# Designing a minibinder against a DUF4276 family protein

The target is a DUF4276 family protein from Nitrospirillum, possibly one domain of it.

Target sequence: MRDCLFFVADSNIEFAIRGLFERRGVFNIIGCSPFSFDPKQDLAVARGQNDPGLYARAKDLIQPFHGTHGRIIIIMDEDWDGTPGQVKIEEQLNSHIEAAGWGAENGKAIVVTPEADNWIWSDSPHTAAALGWESFEQIRNWLNSQGMWPENMPKPPRPKEALERVLRLKCKPRSSSLYRSVAGKSSVKRCLDPSVELIFSTLREWFPLKN

Starting minibinder sequence: QRPLSREQLERFRSRFQQMLQRFRAARARGGSGSEDSKFARNQLYNFAEFLERLYPGNPEIEEFVEELRRVLQ

Predicted starting complex, target first:
């Protein structure tokens, strides 16, 4: 039985998780004891599902995998048409994890608010370069001038739309490899997303450091 | 790395056959294009593909994939 299954809603989240675990010293960055991670064996995508489909049918999607891994993390976005909101999504996904045969202590629902594109918006030279810009300040100023990033916010309030706009301006396609690149290179300390901290604190709880 | 036990294999076989039965029933009710049929098909594919990644080269796991290909033709 392997240590932890990452069950994710789409390829962007999948590639972000790949990029994270490609980092040298990733377990030191997380602050947990090492555990087994191989994207071929520990990372699964809810293929053919959208966010409403995963929300509604999580138990059926994950139940066949019960017994392959000791723990499970499900990751999906909050912001989709008809969303019941972060709290309701977490409650339902955690209930489905229990109903699928994982104990409450062995599974965790992670809801990215508003959406996983928020993970891209780390104030880092690596992020700016990945988006085709000379500096993150240039991106921020341009998005502000477009009414898409108010000065009082640490990240664009609509991170997907902001991402699509800056990529379009630079004639770059939006691709999952962007998520892998940013997750593998950008400073984790500059990632101000509560969902990332919740992933890390969950892994610290399950795989605690030894004395 | 723990090898696939006979008990685990029989559990996966039972799950695969149950999922296959659900797919056939959904296809019979609503056709291959129905939402229930599409969901069941994708679930079968995802399960079989993932098991191949967990147990590469296992002939009984490969048999699940071959059976799925025949049903989807």
């Amino acid at each position: 039985m392997r240590d932890c299954l990452f069950f994710v809603a789409d390829s962007n989240i999948e590639f972000a998780i790949r990029g994270l675990f490609e980092r040298r010293g990733v377990f030191n960055i997380i602050g947990c004891s090492p555990f087994s991670f191989d994207p071929k064996q520990d990372l699964a995508v809810a293929r053919g599902q959208n966010d409403p489909g995963l929300y509604a049918r999580a138990k059926d999607l994950i139940q066949p995998f019960h017994g392959t891994h000791g723990r499970i993390i499900i990751i999906m976005d909050e912001d989709w048409d008809g969303t019941p909101g972060q709290v309701k999504i977490e409650e339902q996904l955690n209930s489905h994890i229990e109903a699928a045969g994982w104990g409450a202590e062995n599974g965790k629902a992670i809801v990215v608010t508003p959406e996983a594109d928020n993970w891209i918006w780390s104030d880092s030279p690596h992020t700016a370069a990945a988006l085709g810009w000379e500096s993150f300040e240039q991106i921020r100023n341009w998005l502000n001038s477009q009414g898409m990033w108010p000065e009082n916010m640490p990240k664009p309030p609509r991170p997907k739309e902001a991402l699509e706009r800056v990529l379009r301006l630079k004639c770059k396609p939006r691709s999952s490899s962007l998520y892998r690149s940013v997750a593998g290179k950008s400073s984790v300390k500059r990632c101000l997303d509560p969902s990332v901290e919740l992933i890390f604190s969950t892994l610290r709880e399950w795989f605690p450091l030894k004395n | 790395q723990r090898p696939l036990s006979r008990e685990q294999l029989e559990r996966f076989r039972s799950r695969f056959q149950q999922m296959l039965q659900r797919f056939r029933a959904a296809r019979a009710r609503g056709g291959s294009g129905s939402e229930d049929s599409k969901f069941a098909r994708n679930q079968l594919y995802n399960f079989a593909e993932f098991l191949e990644r967990l147990y590469p080269g296992n002939p009984e796991i490969e048999e699940f994939v071959e059976e799925l290909r025949r049903v989807l033709q």

Every structure and every outcome described here is a model's prediction; none has been measured in an experiment.

## Step 1: R15W + A40W

This step puts tryptophan at position 15 in helix 1 and at position 40 in helix 2. The pair is a better predicted binder than the starting design, so both swaps are kept and the result becomes the reference.

The binder's Arg15 used its side chain to hydrogen-bond to the target's backbone at Pro64 and His66, while also resting against Pro64. Trp15 gives up those hydrogen bonds and lies against Gln63 and Pro64. Ala40 had no lasting contact, whereas Trp40 covers the target's Asp60. The binder's Arg22 also gains a salt bridge with Asp60. A likely reason for the gain is the larger aromatic surface at both positions, though the two swaps were not tested apart.

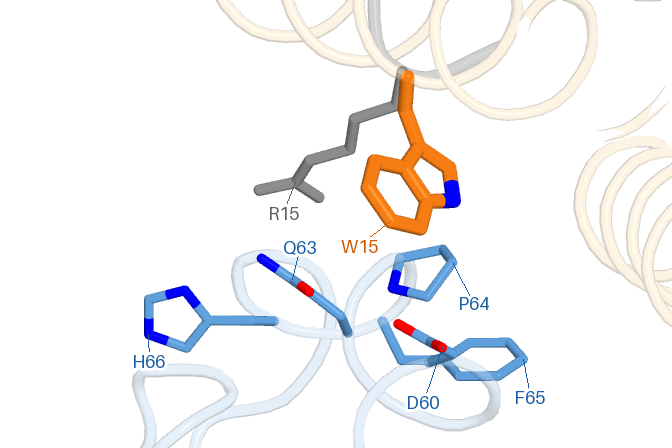
Close-up of R15W, with the old side chain in gray, the new one in orange and the target's Asp60, Gln63, Pro64, Phe65 and His66 in blue. The close-ups each come from a single predicted structure, whose polar contacts are dashed; the text goes by what most predictions agree on, which may be fewer bonds.

## Step 2: F12A

Here Phe12, in helix 1, is cut back to alanine. The predicted effect is close to neutral, and the reference stays as it was, with Phe12 in place.

Phe12 rested against the target's Thr68, and Ala12 reaches nothing steadily. The binder's Arg2 also loses its contact with the target's own Arg2. Phe12 had only one modelled partner, which may be why so little changes when its ring goes.

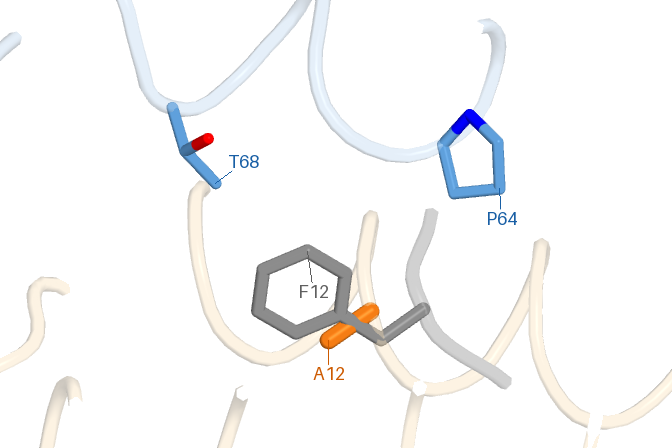
Close-up of F12A beside the target's Pro64 and Thr68.

## Step 3: F12K + F50Q

Two phenylalanines are replaced, Phe12 in helix 1 by lysine and Phe50 in helix 2 by glutamine. The modelled interface deteriorates badly, and neither swap is kept.

Phe12 touched the target's Thr68. Phe50 was in a busier place, against Leu5, Gln41, Ala44, Phe65 and His69. The model no longer places the variant reliably, so its new contacts can't be read. One plausible cause is that a charged and a polar side chain now stand where two apolar ones met the target. Which swap does more harm is unknown.

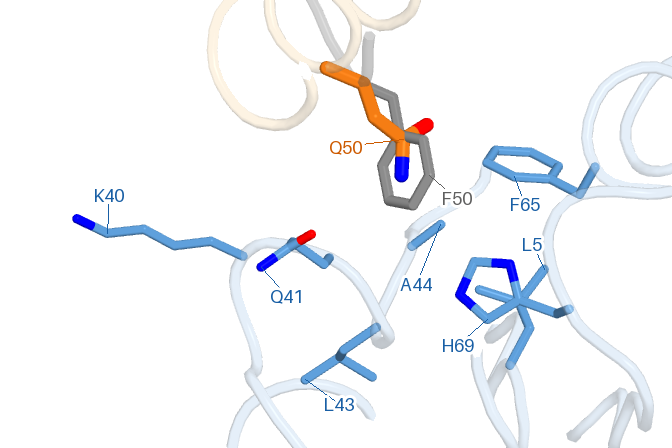
Close-up of F50Q, with the target's Leu5, Lys40, Gln41, Leu43, Ala44, Phe65 and His69.

## Step 4: F12L + D36H + F39N + E49L

Four positions change at once: Phe12 in helix 1, and Asp36, Phe39 and Glu49 in helix 2. The combination is computed to be very unfavorable, and the reference keeps all four original residues.

Asp36 formed a salt bridge with the target's Arg57, and Glu49 formed one with Arg47. Phe39 lay across Gln49, Arg57, Asp60 and Leu61, while Phe12 met Thr68. Again the variant has no dependable modelled position, so only the old contacts can be discussed. Removing two acids that faced target arginines probably contributes, but the loss can't be divided among the four swaps.

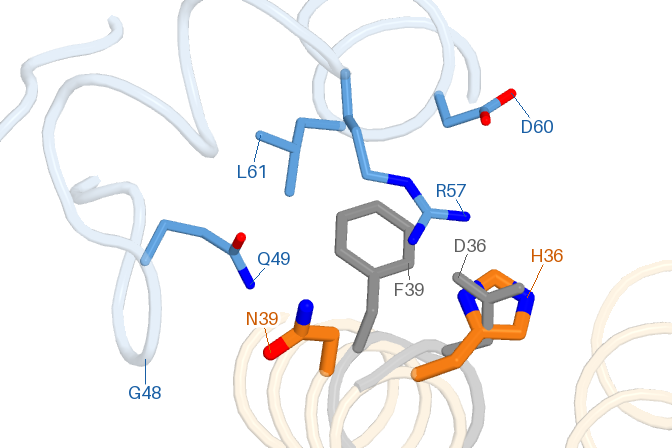
Close-up of F39N and D36H, with the variant laid onto the earlier design's pose, near the target's Gly48, Gln49, Arg57, Asp60 and Leu61.

## Step 5: R53V + L54A

These neighbors sit late in helix 2, where arginine becomes valine and leucine becomes alanine. The variant is predicted to bind much worse, so Arg53 and Leu54 remain.

Arg53's side chain hydrogen-bonded to the target's backbone at Lys40 and Leu43 and lay along Lys40, despite having the like-charged Arg47 nearby. Leu54 rested on Gln41 and Thr68. The model finds no trustworthy placement for the variant. Valine's side chain cannot form hydrogen bonds, which may explain part of the loss; the smaller Ala54 may add to it.

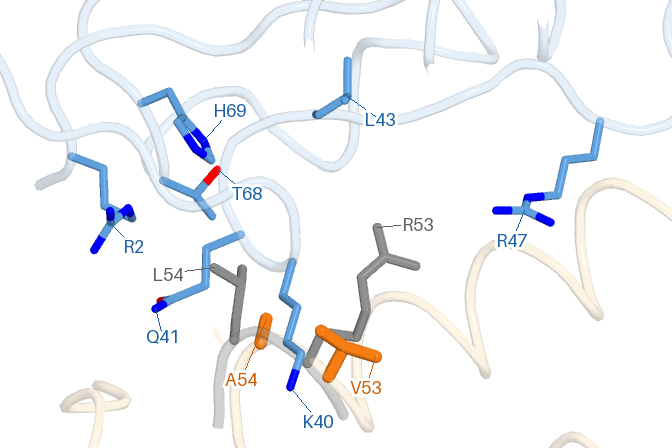
Close-up of R53V and L54A, with the target's Arg2, Lys40, Gln41, Leu43, Arg47, Thr68 and His69.

## Step 6: R11Y + D36E

Arg11 in helix 1 becomes tyrosine, and Asp36 in helix 2 becomes glutamate. The predicted effect is positive, and both swaps enter the reference.

Arg11 only brushed the target's His66 and Gly67. Tyr11's side chain hydrogen-bonds to the backbone of Gln63, Pro64 and Gly67, and its ring rests against Gly67. Glu36 preserves the salt bridge with Arg57. The visible gain is at Tyr11, whose side chain offers both an aromatic ring and a polar hydroxyl, but no variant separates it from D36E.

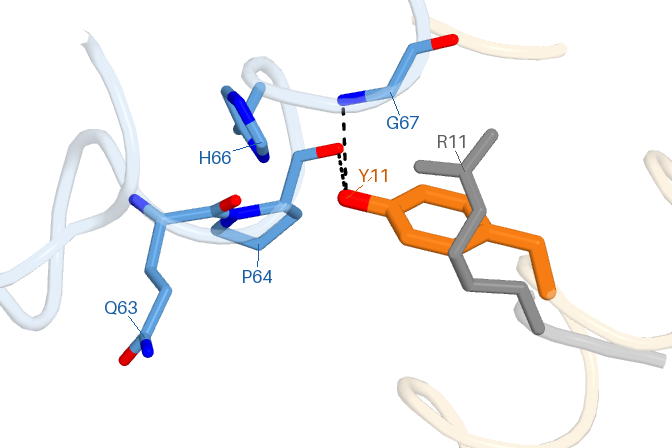
Close-up of R11Y, with the target's Gln63, Pro64, His66 and Gly67.

## Step 7: E36L + L54M

Both swaps are in helix 2: Glu36 becomes leucine and Leu54 becomes methionine. Binding is predicted to be far worse, and the reference does not change.

Leu36 makes only slight contact with the target's Arg57, where Glu36 had a salt bridge. Met54 still meets Thr68 but loses Gln41. In helix 1, Tyr11 drops its hydrogen bonds to the backbone of Pro64 and Gly67, although Phe12 and Tyr11 both gain contact with Pro64. Leucine has no charge to offer Arg57, a likely part of the problem, with the share due to L54M left open.

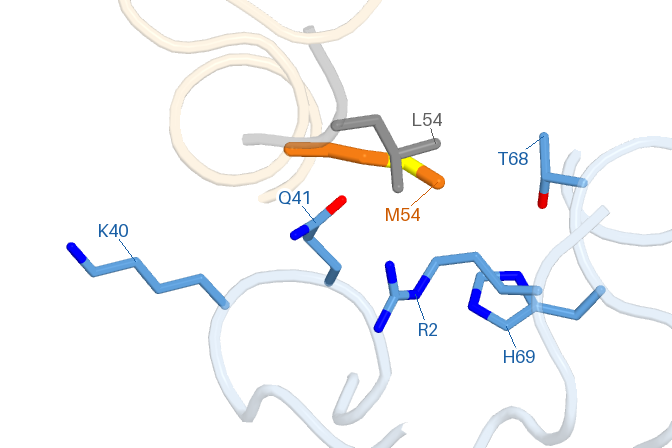
Close-up of L54M, with the target's Arg2, Lys40, Gln41, Thr68 and His69.

## Step 8: R2N

A single swap turns Arg2, in the loop before helix 1, into asparagine. The modelled interface improves, and Asn2 is carried forward.

The binder's Arg2 had no lasting contact in the reference. Asn2 hydrogen-bonds to the target's Arg2 and Gln41 and also rests against that Arg2. Tyr11 shifts its contacts too, exchanging hydrogen bonds to the backbone of Pro64 and Gly67 for one to Gln63 and contact with Pro64. Since nothing else was changed, the gain belongs to this swap. It probably helps that a positive charge no longer sits near the target's positive Arg2.

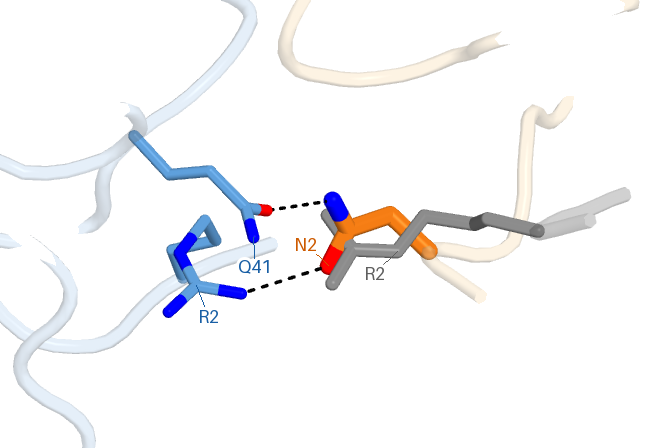
Close-up of R2N beside the target's Arg2 and Gln41.

## Step 9: N2D + W40N

Asn2 in the loop becomes aspartate, and Trp40 in helix 2 becomes asparagine. The variant is predicted to bind about as well as the reference, which stays unchanged.

Asp2 gives up Asn2's contacts with the target's Arg2 and Gln41, and its side chain hydrogen-bonds to the backbone of Met1 instead. Asn40 no longer covers Asp60 as Trp40 did. Elsewhere, the binder's Phe47 picks up Phe65 and Thr68, while Met19 loses Pro64. These gains and losses may roughly cancel.

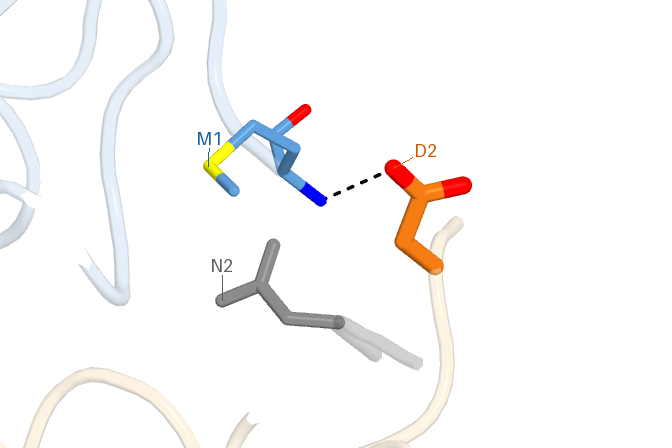
Close-up of N2D, with the old binder laid onto the new pose, near the target's Met1.

## Step 10: N2D + F39P + F47M + L51V

Aspartate is placed at position 2 again, now alongside three helix 2 swaps at Phe39, Phe47 and Leu51. This is a poorer predicted binder, and none of the four is kept.

Asp2 again bonds to the backbone of Met1. Phe39 lay against the target's Gln49, Arg57, Asp60 and Leu61; Pro39 just grazes Arg47, Gly48 and Gln49. Met47 meets Phe65 rather than Pro64, and Val51 gains Phe65. The whole binder also shifts on the target. Losing the aromatic ring at position 39 is a reasonable suspect, but the other swaps and the shift blur the picture.

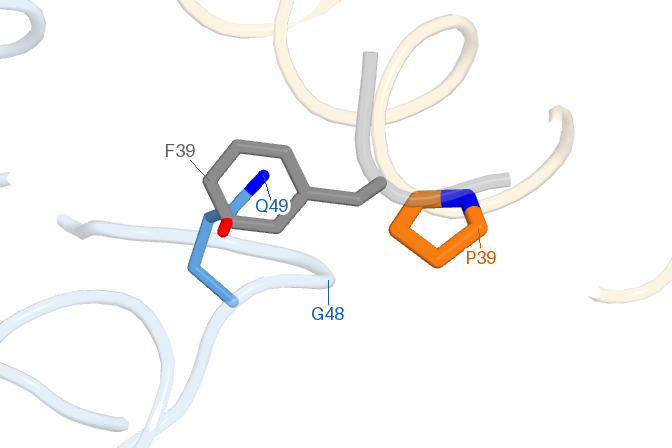
Close-up of F39P, with the old binder laid onto the new pose, near the target's Gly48 and Gln49.

## Step 11: N42D + N46L + L54I + F64L

Three swaps fall in helix 2, at Asn42, Asn46 and Leu54, and one in helix 3, at Phe64. Together they are computed to be favorable, and all four join the reference.

Asn46 had a marginal contact with the target's Arg47, and Leu46 now rests firmly against it. Ile54 keeps Gln41 but loses Thr68. Asp42 gives up a faint contact with Gly48, and position 64 touches nothing before or after. Nearby, Phe47 gains Phe65 and Phe50 gains Thr68, while Gln43 loses hydrogen bonds to the backbone of Asp60 and Leu61. More apolar contact along helix 2 may underlie the gain, though no single swap can claim it.

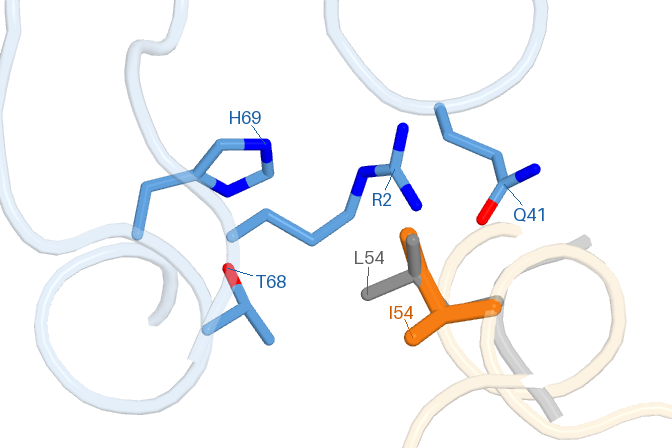
Close-up of L54I, with the target's Arg2, Gln41, Thr68 and His69.

## Step 12: F50A

Phe50, in helix 2, is trimmed to alanine on its own. The predicted change is negligible, and Phe50 stays.

Phe50 touched the target's Gln41, Phe65, Thr68 and His69, and Ala50 holds on only to Phe65. The binder's Ile54 picks up Thr68. Alanine is small but still apolar, which may be why it is tolerated here.

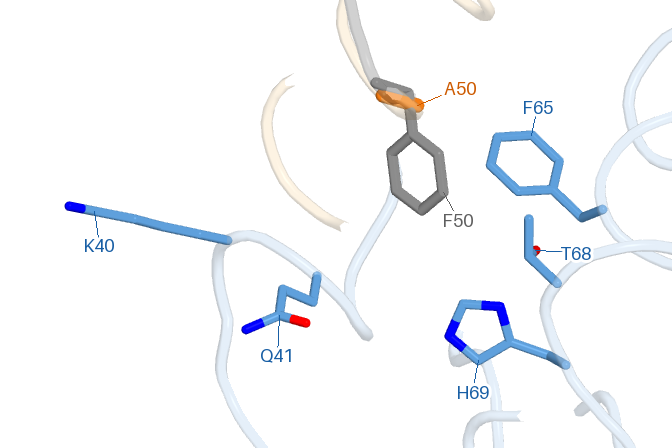
Close-up of F50A, with the target's Lys40, Gln41, Phe65, Thr68 and His69.

## Step 13: L4P

Leu4, in the loop before helix 1, becomes proline. The model sees almost no difference in binding, and the reference keeps Leu4.

Neither residue meets the target steadily. Even so, Asn2 nearby loses its contacts with the target's Arg2 and Gln41. The contacts don't explain why that loss costs so little.

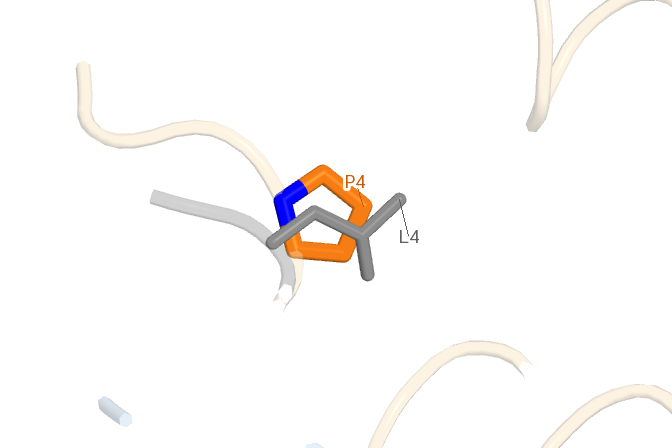
Close-up of L4P, with no target residue close enough to be drawn.

## Step 14: R22I + F47Y + F50V + R53V

Arg22 in helix 1 changes along with Phe47, Phe50 and Arg53 in helix 2. The predicted effect is strongly negative, and all four swaps are dropped.

Arg22 had a salt bridge with the target's Asp60, and Ile22 has no lasting contact. Tyr47 keeps Pro64 but loses Phe65 and Thr68, and Val50 keeps only Phe65. Val53 lies against Lys40 and Gln41 without Arg53's hydrogen bond to the backbone of Lys40. Tyr11 also loses Pro64 and His66. The loss of two arginines' polar contacts is a likely contributor, though the four swaps can't be ranked.

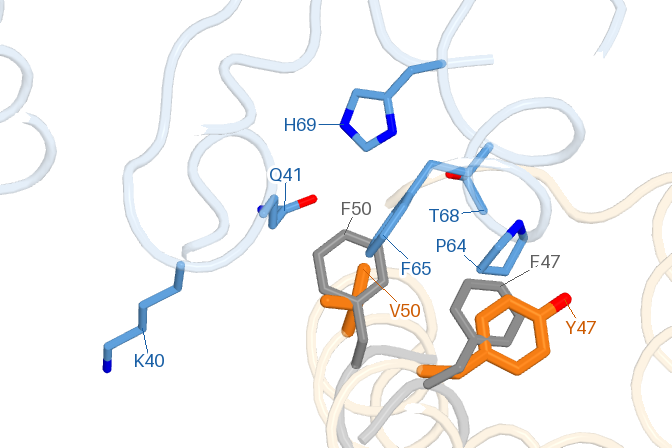
Close-up of F50V and F47Y, with the target's Lys40, Gln41, Pro64, Phe65, Thr68 and His69.

## Step 15: W15F + R22K + S32A + E63R

Trp15 and Arg22 change in helix 1, Ser32 in the following loop, and Glu63 in helix 3. The modelled interface is worse than the reference, so these swaps are set aside.

Phe15 still meets the target's Pro64 and adds Gln63. Lys22 keeps the positive charge but only skims Asp60, without Arg22's salt bridge. Positions 32 and 63 touch nothing before or after. Tyr11 loses Pro64, and Phe47 loses Phe65. The weakened pairing with Asp60 may matter most, but the swaps were not separated.

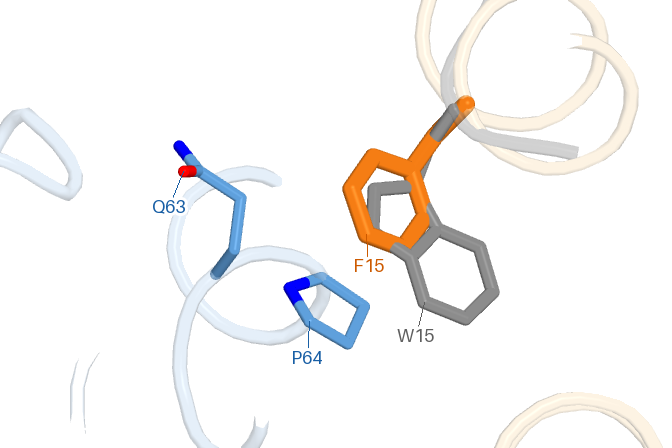
Close-up of W15F beside the target's Gln63 and Pro64.

## The overall best

The best design is the one from step 11. It is predicted to bind far better than the starting design, and its modelled interface is confident.

Final design sequence: QNPLSREQLEYFRSWFQQMLQRFRAARARGGSGSEESKFWRDQLYLFAEFLERIYPGNPEIEELVEELRRVLQ

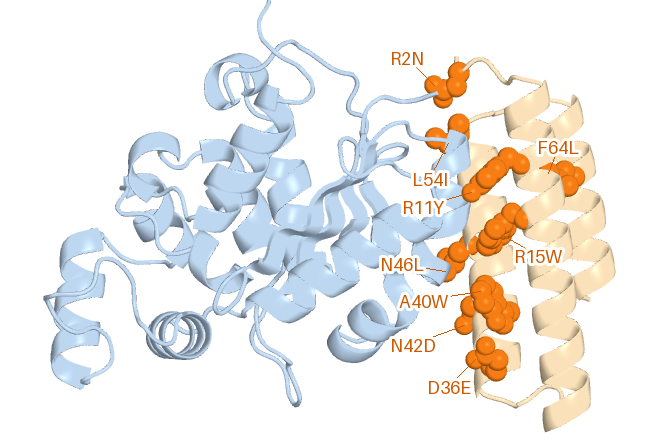
The whole final complex, with the target in pale blue, the binder in pale orange and the side chains that differ from the start as orange spheres.

## What this target wants from a binder

The predictions favor a binder that answers the target's charges and covers its apolar patches. Position 36 should carry an acid to face Arg57: aspartate and glutamate both keep the salt bridge, while both variants without an acid fare far worse, always with other swaps present. Arginine looks preferable at 22, opposite Asp60, and at 53, where it bonds to the backbone of Lys40, though every replacement there was tested in a group.

Around Gln63 to Thr68, aromatic side chains are favored: tyrosine at 11, tryptophan at 15 and phenylalanine at 47. Phenylalanine at 39 also seems worth keeping, for its broad contact from Gln49 to Leu61. Leucine at 46 and leucine or isoleucine at 54 sit in the better designs, with the credit shared.

Position 2 is clearer, because R2N was tested alone: the predictions favor asparagine over arginine beside the target's Arg2. Some positions look forgiving. Alanine at 12 or 50 changes little, but lysine and glutamine there, tried together, come out far worse. The main things to avoid are polar or charged side chains in apolar contacts, and the loss of charges that pair with the target.